A minibinder against a dinitrogenase iron-molybdenum cofactor biosynthesis domain

A leucine in a loop, lying between an edge strand and a helix, marks this site on a dinitrogenase iron-molybdenum cofactor biosynthesis domain-containing protein from Desulfurobacteriaceae. However plausible they look, the structures and binding effects here are all computed, not measured.

Target: MRIAVPVNEDNGLDSTICEHFGHAPYFAIIDVEGESINLSIFPNPAVEHAAGQIPRMLAEKGVNMIIASRMGEKAKLFFKQFGIEAVTGASGTLKDIISRITA

Starting binder, 81 residues: SVKEVQDRVGKELQKEMGVKIVGVIHISGTSPAFRLYNIVAYITPDGEFIEVYVPRSNSLEEHDRLLREELRKALEAYKNQ

Predicted structure:
């Protein structure tokens, strides 16, 4: 299972969720494989904020789910069209997100 | 691989020190810290995250040695809290 999270920093588990995914400076990719988790953070490659660019980029990376704070309805539809489940209302750090995943 | 070393060392030190480990988080990124450190976190049954910063090295053998040194310190601190 591969999860994307928009984050404000590249600071490992202490990275904070970016409120607006479209302007996030970084994305975290979380791969969950039993007891083994891979967390990888990279700069958001989207230079222009064109609609659908981020959903397409994440789909090309094999992302199954995005966990975000806020997301507009058009963005949710784009993610759905790419087969990515959108989970909204998240806050805090990557540590908080991973804690909920592993609970 | 680095991930395999991190998995194995976690299991071995769990036995050595009597601290249960229920998960491992292999952490990578692009910031300057990742040029200096390999970063891994170990998850305990109470849901705590034991983060270990291991100085980067030139071999898996050296990574194993440094990881054991740092993880042993971290697990000892965890046991004493």
């Amino acid at each position: 299972m591969r999860i994307a999270v928009p984050v404000n920093e590249d600071n490992g588990l202490d990275s904070t969720i970016c409120e607006h995914f479209g302007h996030a400076p970084y994305f975290a990719i979380i791969d969950v494989e039993g007891e083994s988790i891979n967390l990888s953070i990279f700069p958001n490659p989207a230079v222009e904020h064109a609609a659908g660019q981020i959903p397409r980029m994440l789909a090309e990376k094999g992302v199954n789910m995005i966990i975000a704070s806020r997301m507009g309805e058009k963005a949710k539809l784009f993610f759905k069209q790419f087969g990515i489940e959108a989970v909204t209302g998240a806050s805090g750090t990557l540590k908080d997100i991973i804690s909920r995943i592993t609970a | 691989s680095v991930k395999e070393v991190q998995d194995r060392v976690g299991k071995e030190l769990q036995k050595e020190m009597g601290v249960k480990i229920v998960g491992v988080i292999h952490i990578s990124g692009t910031s300057p810290a990742f040029r200096l450190y390999n970063i891994v976190a170990y998850i305990t049954p109470d849901g705590e995250f034991i983060e270990v910063y291991v100085p980067r090295s030139n071999s898996l053998e050296e990574h194993d040695r440094l990881l054991r040194e740092e993880l042993r310190k971290a697990l000892e601190a965890y046991k004493n809290q």

The binder's first strand, from V24 to S28, pairs with the target's backbone from E35 to I41, and the following loop meets target D10. Binder I25, I27, F49 and E51 surround the leucine, target L13. Each variant is compared with the baseline, the best design so far, and its replacements are kept only if it becomes the new baseline.

With S31G and E51K, predicted affinity decreases. On the binder's third strand, K51 turns a like-charge approach to target D14 into a salt bridge but leaves L13. In the loop, glycine keeps only a backbone hydrogen bond to D10, losing the serine's side-chain bond and packing. These losses may outweigh the salt bridge.

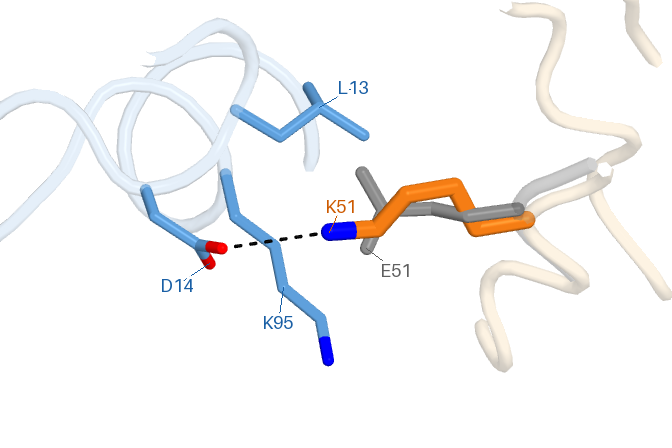
E51K with target L13, D14 and K95, showing the old side chain in gray, the new in orange and target residues in blue. Throughout, dashed lines are the polar contacts of just the one model drawn; some don't hold up in repeat predictions, and the text doesn't count them.

V24N with F49L is far less likely to bind, by the model. N24 preserves the strand's backbone bonds to target E35 and I37. F49, on the third strand, spans target L13 and the helix residues K95, I98 and S99, whereas leucine reaches only L13 and K95. That lost coverage is the likelier cause.

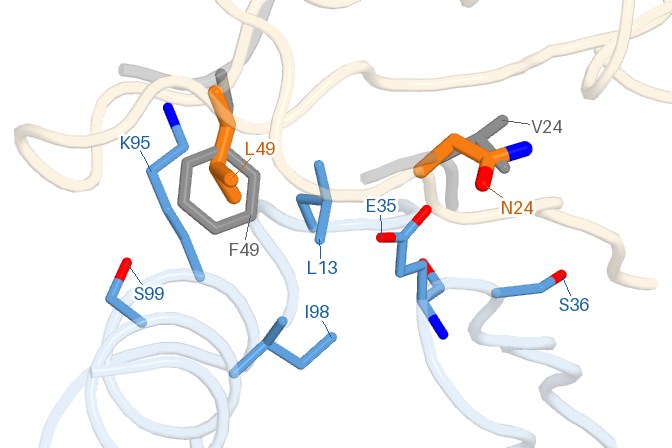
F49L and V24N with target L13, E35, S36, K95, I98 and S99.

Pairing F34L with F49L decreases predicted affinity. Binder F34, in the second helix, only grazes target D10, and L34 makes no lasting contact. L49 again misses I98 and S99, and binder E51 leaves L13. The recurring loss points toward position 49, although neither variant isolates it.

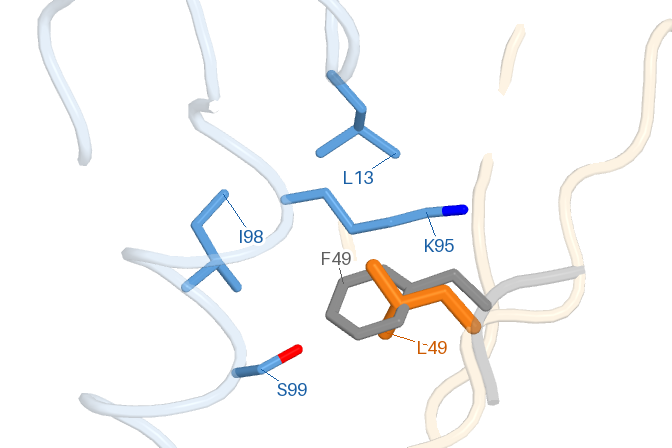
F49L with target L13, K95, I98 and S99.

I43P and F49M leave predicted affinity about the same. Proline gives up only marginal contacts from the second strand to target I37 and T102. Methionine, long and flexible, reaches everything the phenylalanine does, which suggests that coverage matters more than aromaticity.

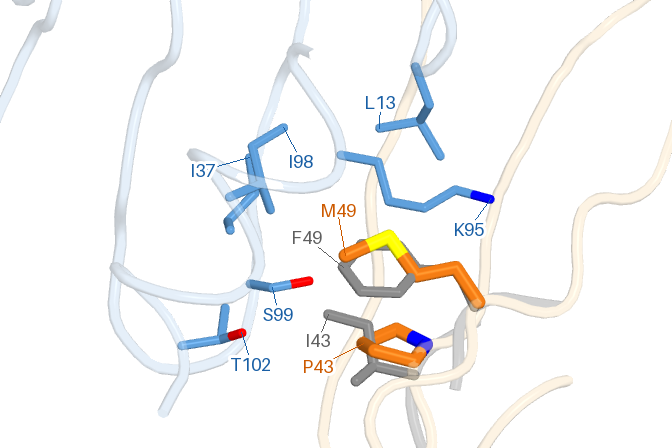
F49M and I43P with target L13, I37, K95, I98, S99 and T102.

The variant with T30N and P32K is more likely to bind, by the model, and becomes the baseline. Loop residue 30 keeps its backbone bond to target D10, while its side-chain bond moves from D10 to the backbone of I41, perhaps securing the end of the strand pairing. Position 32 has no stable target contact before or after, but could contribute through the binder's second helix.

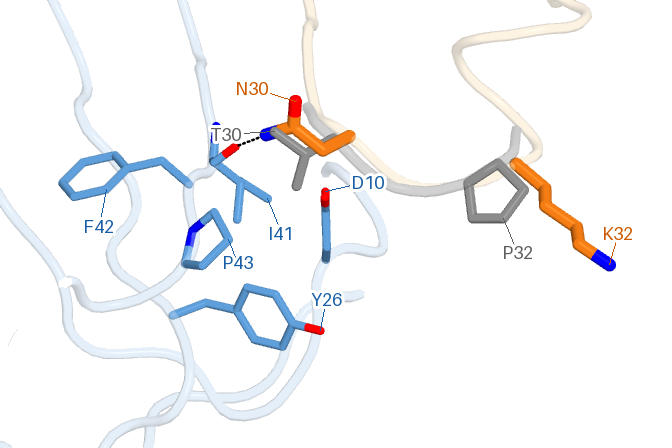
T30N and P32K with target D10, Y26, I41, F42 and P43.

Predicted affinity holds roughly steady with I27V and S28H, both in the first strand. Valine merely brushes target L13 and L39, where isoleucine sits snugly. H28 keeps the backbone pairing with L39 and I41 and trades a side-chain bond to L39 for contact with S40, possibly offsetting the smaller valine.

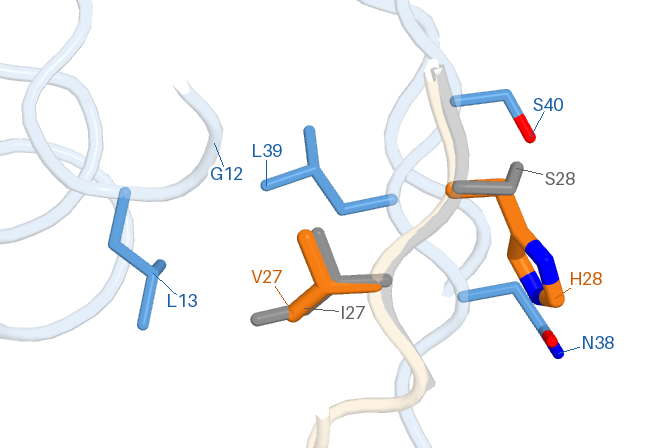
S28H and I27V with target G12, L13, N38, L39 and S40.

S31A and F49A bring a large decrease in predicted affinity. A31 retains only its backbone bond to target D10, and A49 scarcely reaches L13 and K95. A new salt bridge from binder E48 to K95 apparently cannot make up for so much lost packing.

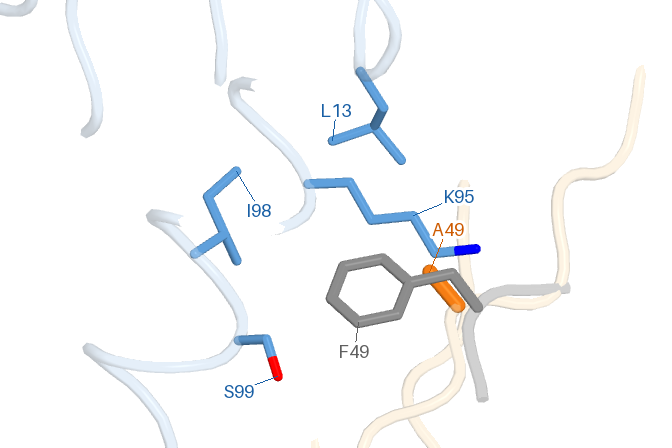
F49A with target L13, K95, I98 and S99.

With V24I and S31N, the design is about as likely to bind, by the model. I24 maintains the strand pairing but loses contact with target S36. N31 reproduces the serine's bonds and packing at D10, as a small hydrogen-bond donor reasonably might.

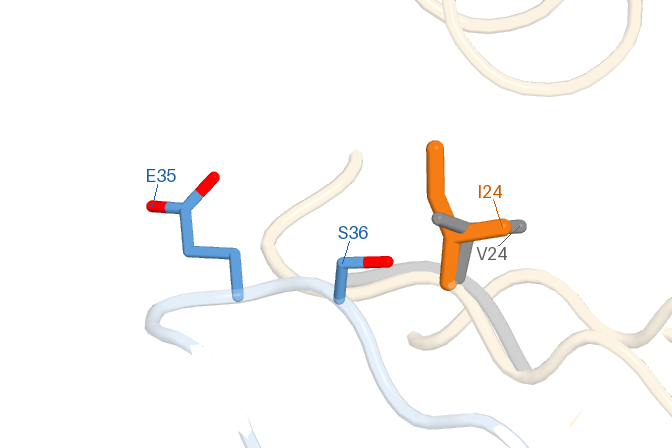
V24I with target E35 and S36.

Combining S31K with E51K decreases predicted affinity sharply. K31 lies against target D10 without hydrogen bonding, despite their opposite charges. K51 again exchanges L13 for a salt bridge to D14. Charge complementarity seems a poor substitute for the original fit.

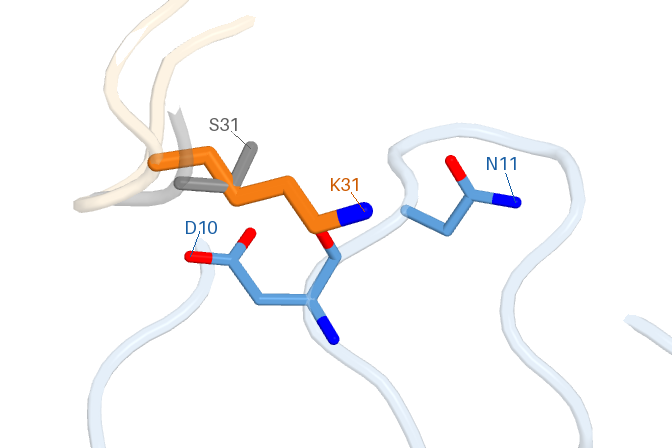
S31K with target D10 and N11.

I25T together with S31T is much less likely to bind, by the model. From the first strand, I25 contacts target L13, I37 and I98, while the smaller, polar threonine keeps only I37. T31 touches D10 but loses the hydrogen bonds, perhaps because branching constrains the loop. Either change could be costly.

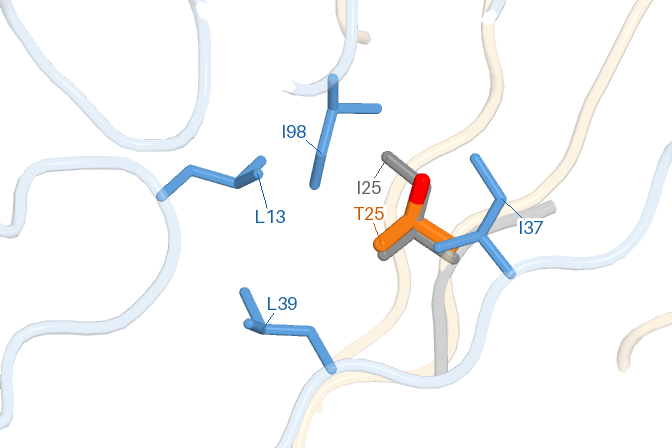
I25T with target L13, I37, L39 and I98.

For S31N with F34S, predicted affinity increases, and this is the new baseline. N31 stays against target D10, bonding to its side chain and backbone, though the bond from its own backbone goes. S34 abandons faint contacts with D10 and G12. Since S31N was neutral alongside V24I, F34S may be helping, but the contacts do not explain the gain.

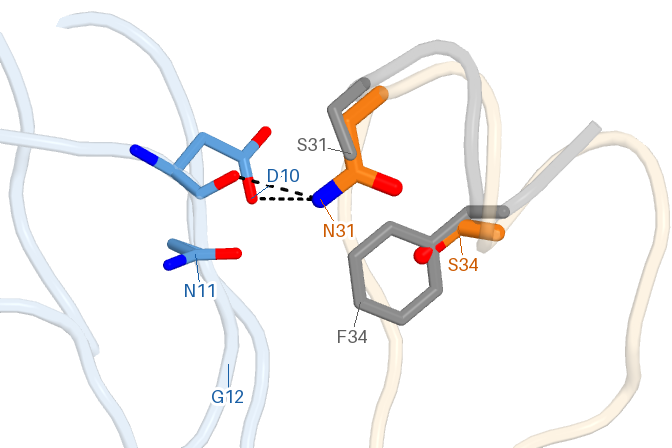
S31N and F34S with target D10, N11 and G12.

I27Q and S28L make the design less likely to bind, by the model. Polar glutamine only skims target L13 and L39. L28 gains S40 but loses its backbone bond to I41, and binder N30 lets go of I41 too, while binder K3 loses its bond to N38. The strand pairing appears to loosen.

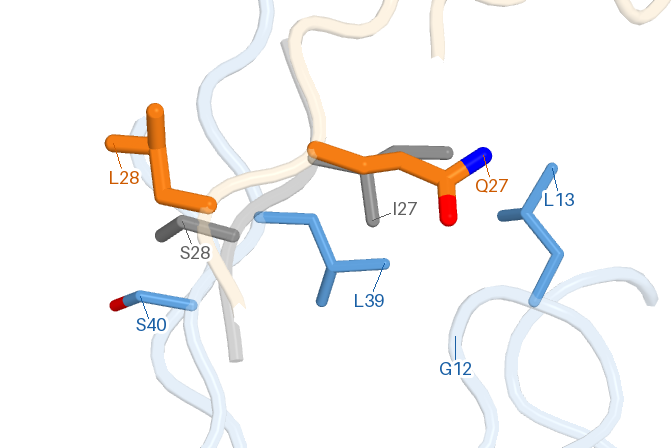
S28L and I27Q with target G12, L13, L39 and S40.

Predicted affinity decreases steeply with I27S and S28P. Serine leaves target L13 and hardly meets L39. Proline, lacking an amide hydrogen, cannot pair as S28 does with L39 and I41, and bonds to the L13 backbone instead. Binder H26 loses its pairing with L39 and N30 its bonds to D10 and I41, suggesting that the disruption spreads.

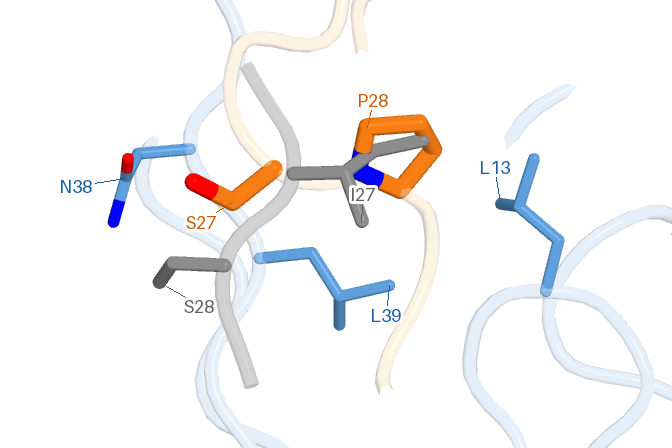
S28P and I27S with target L13, N38 and L39, the old binder laid onto the new pose.

D7E and N30F increase predicted affinity and are carried into the baseline. From the first helix, the longer glutamate hydrogen bonds to target S36, which aspartate only approaches. F30 gives up the I41 bond but lays its ring against F42 and P43, keeping its backbone bond to D10. Binder N31 now holds the D10 side chain through its backbone instead. Both the added bond and the nonpolar packing could contribute.

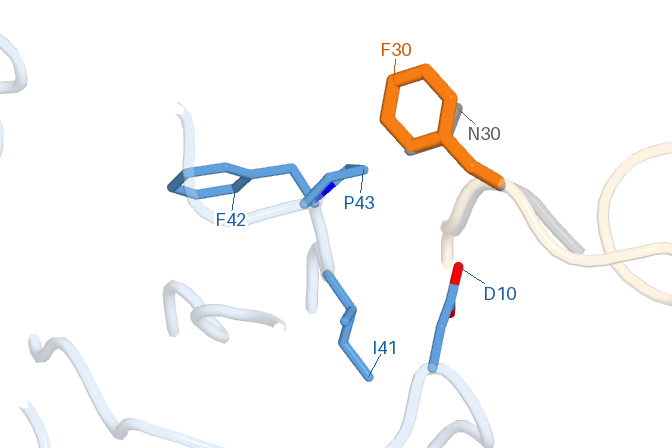
N30F with target D10, I41, F42 and P43.

The I25V and G29A variant is less likely to bind, by the model. Valine keeps target I37 and I98 but falls short of L13. In the loop, A29 is as peripheral to D10 and I41 as glycine. The missing methyl at 25 is the visible explanation, although alanine might also strain the loop.

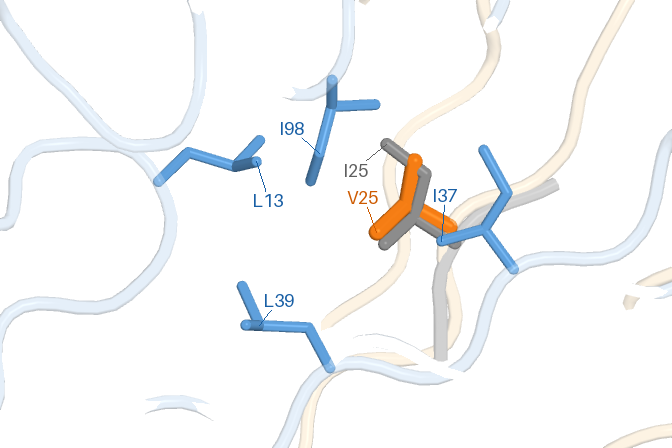
I25V with target L13, I37, L39 and I98.

G29S with F49V produces a large decrease in predicted affinity. S29 adds a hydrogen bond to target D10, but binder F30 slips off P43, and the short V49 retains only K95. Uncovering L13, I98 and S99 probably dominates.

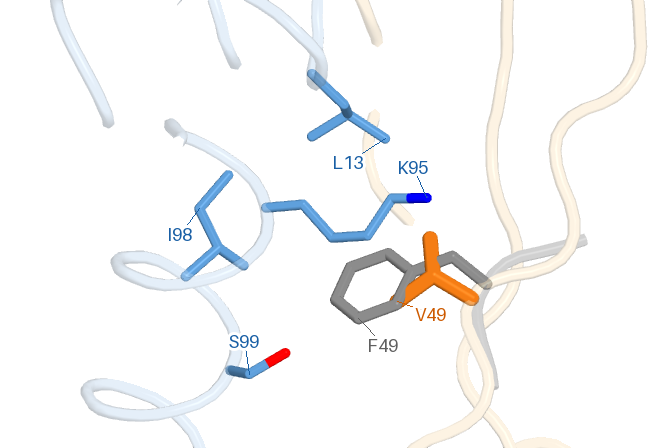
F49V with target L13, K95, I98 and S99.

F49L and E51F leave the design far less likely to bind, by the model. F51 contacts target L13, as glutamate already does, while L49 reaches only K95. A ring farther along the strand apparently cannot replace coverage of the target helix.

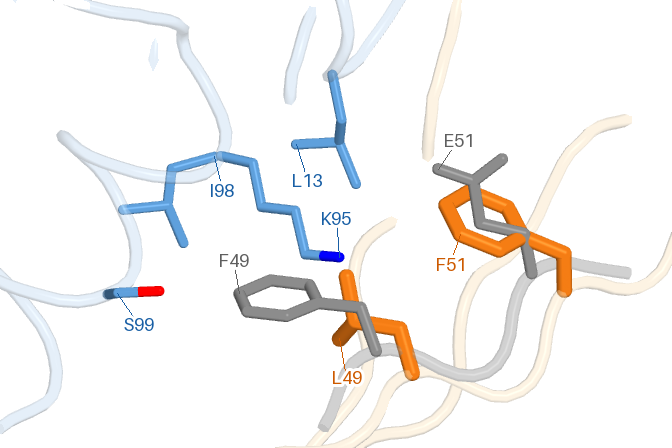
F49L and E51F with target L13, K95, I98 and S99.

With I25L and F49W, predicted affinity decreases greatly. Tryptophan keeps the phenylalanine's partners, but L25 leaves target L13, I37 and I98 for T102. The pose shifts, separating binder K3 from N38 and breaking the S28 pairing with I41. The larger ring, the differently branched leucine or both may displace the binder, so coverage at 49 alone seems insufficient.

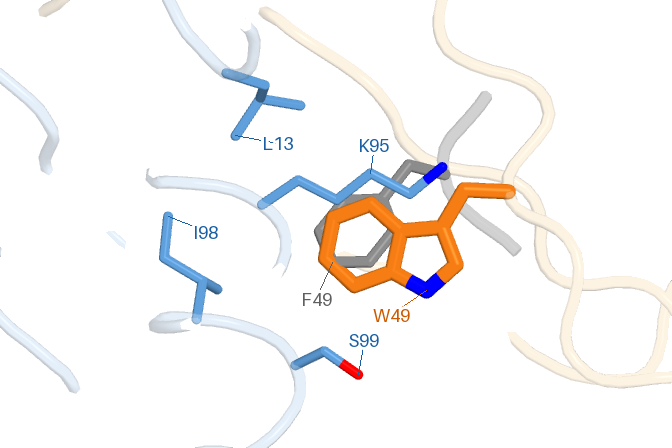
F49W with target L13, K95, I98 and S99.

The best design is therefore the baseline carrying D7E, T30F (by way of asparagine), S31N, P32K and F34S. Its modelled interface is confident, and its predicted affinity is far above that of the start.

Final binder: SVKEVQERVGKELQKEMGVKIVGVIHISGFNKASRLYNIVAYITPDGEFIEVYVPRSNSLEEHDRLLREELRKALEAYKNQ

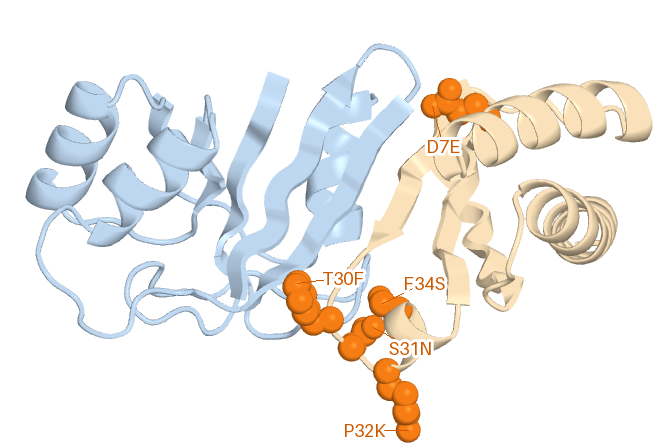
The final complex, target pale blue and binder pale orange, with side chains that differ from the start as orange spheres.

The predictions favor a binder whose V24, H26 and S28 pair with the target's edge strand, backed by a closely fitted hydrophobic group around target L13. That means isoleucine at 25, isoleucine or perhaps valine at 27, and phenylalanine or possibly methionine at 49 to reach target I98 and S99. At the margins they favor serine or asparagine at 31 to bond with target D10, an aromatic ring at 30 against F42 and P43, and polar partners for S36 and N38 in binder E7 and K3.

Although the replacements always come in pairs, the predictions argue against shorter or branched side chains at 49, smaller or reshaped ones at 25, polar ones at 27, proline at 28, and giving up the L13 contact at 51 for a salt bridge.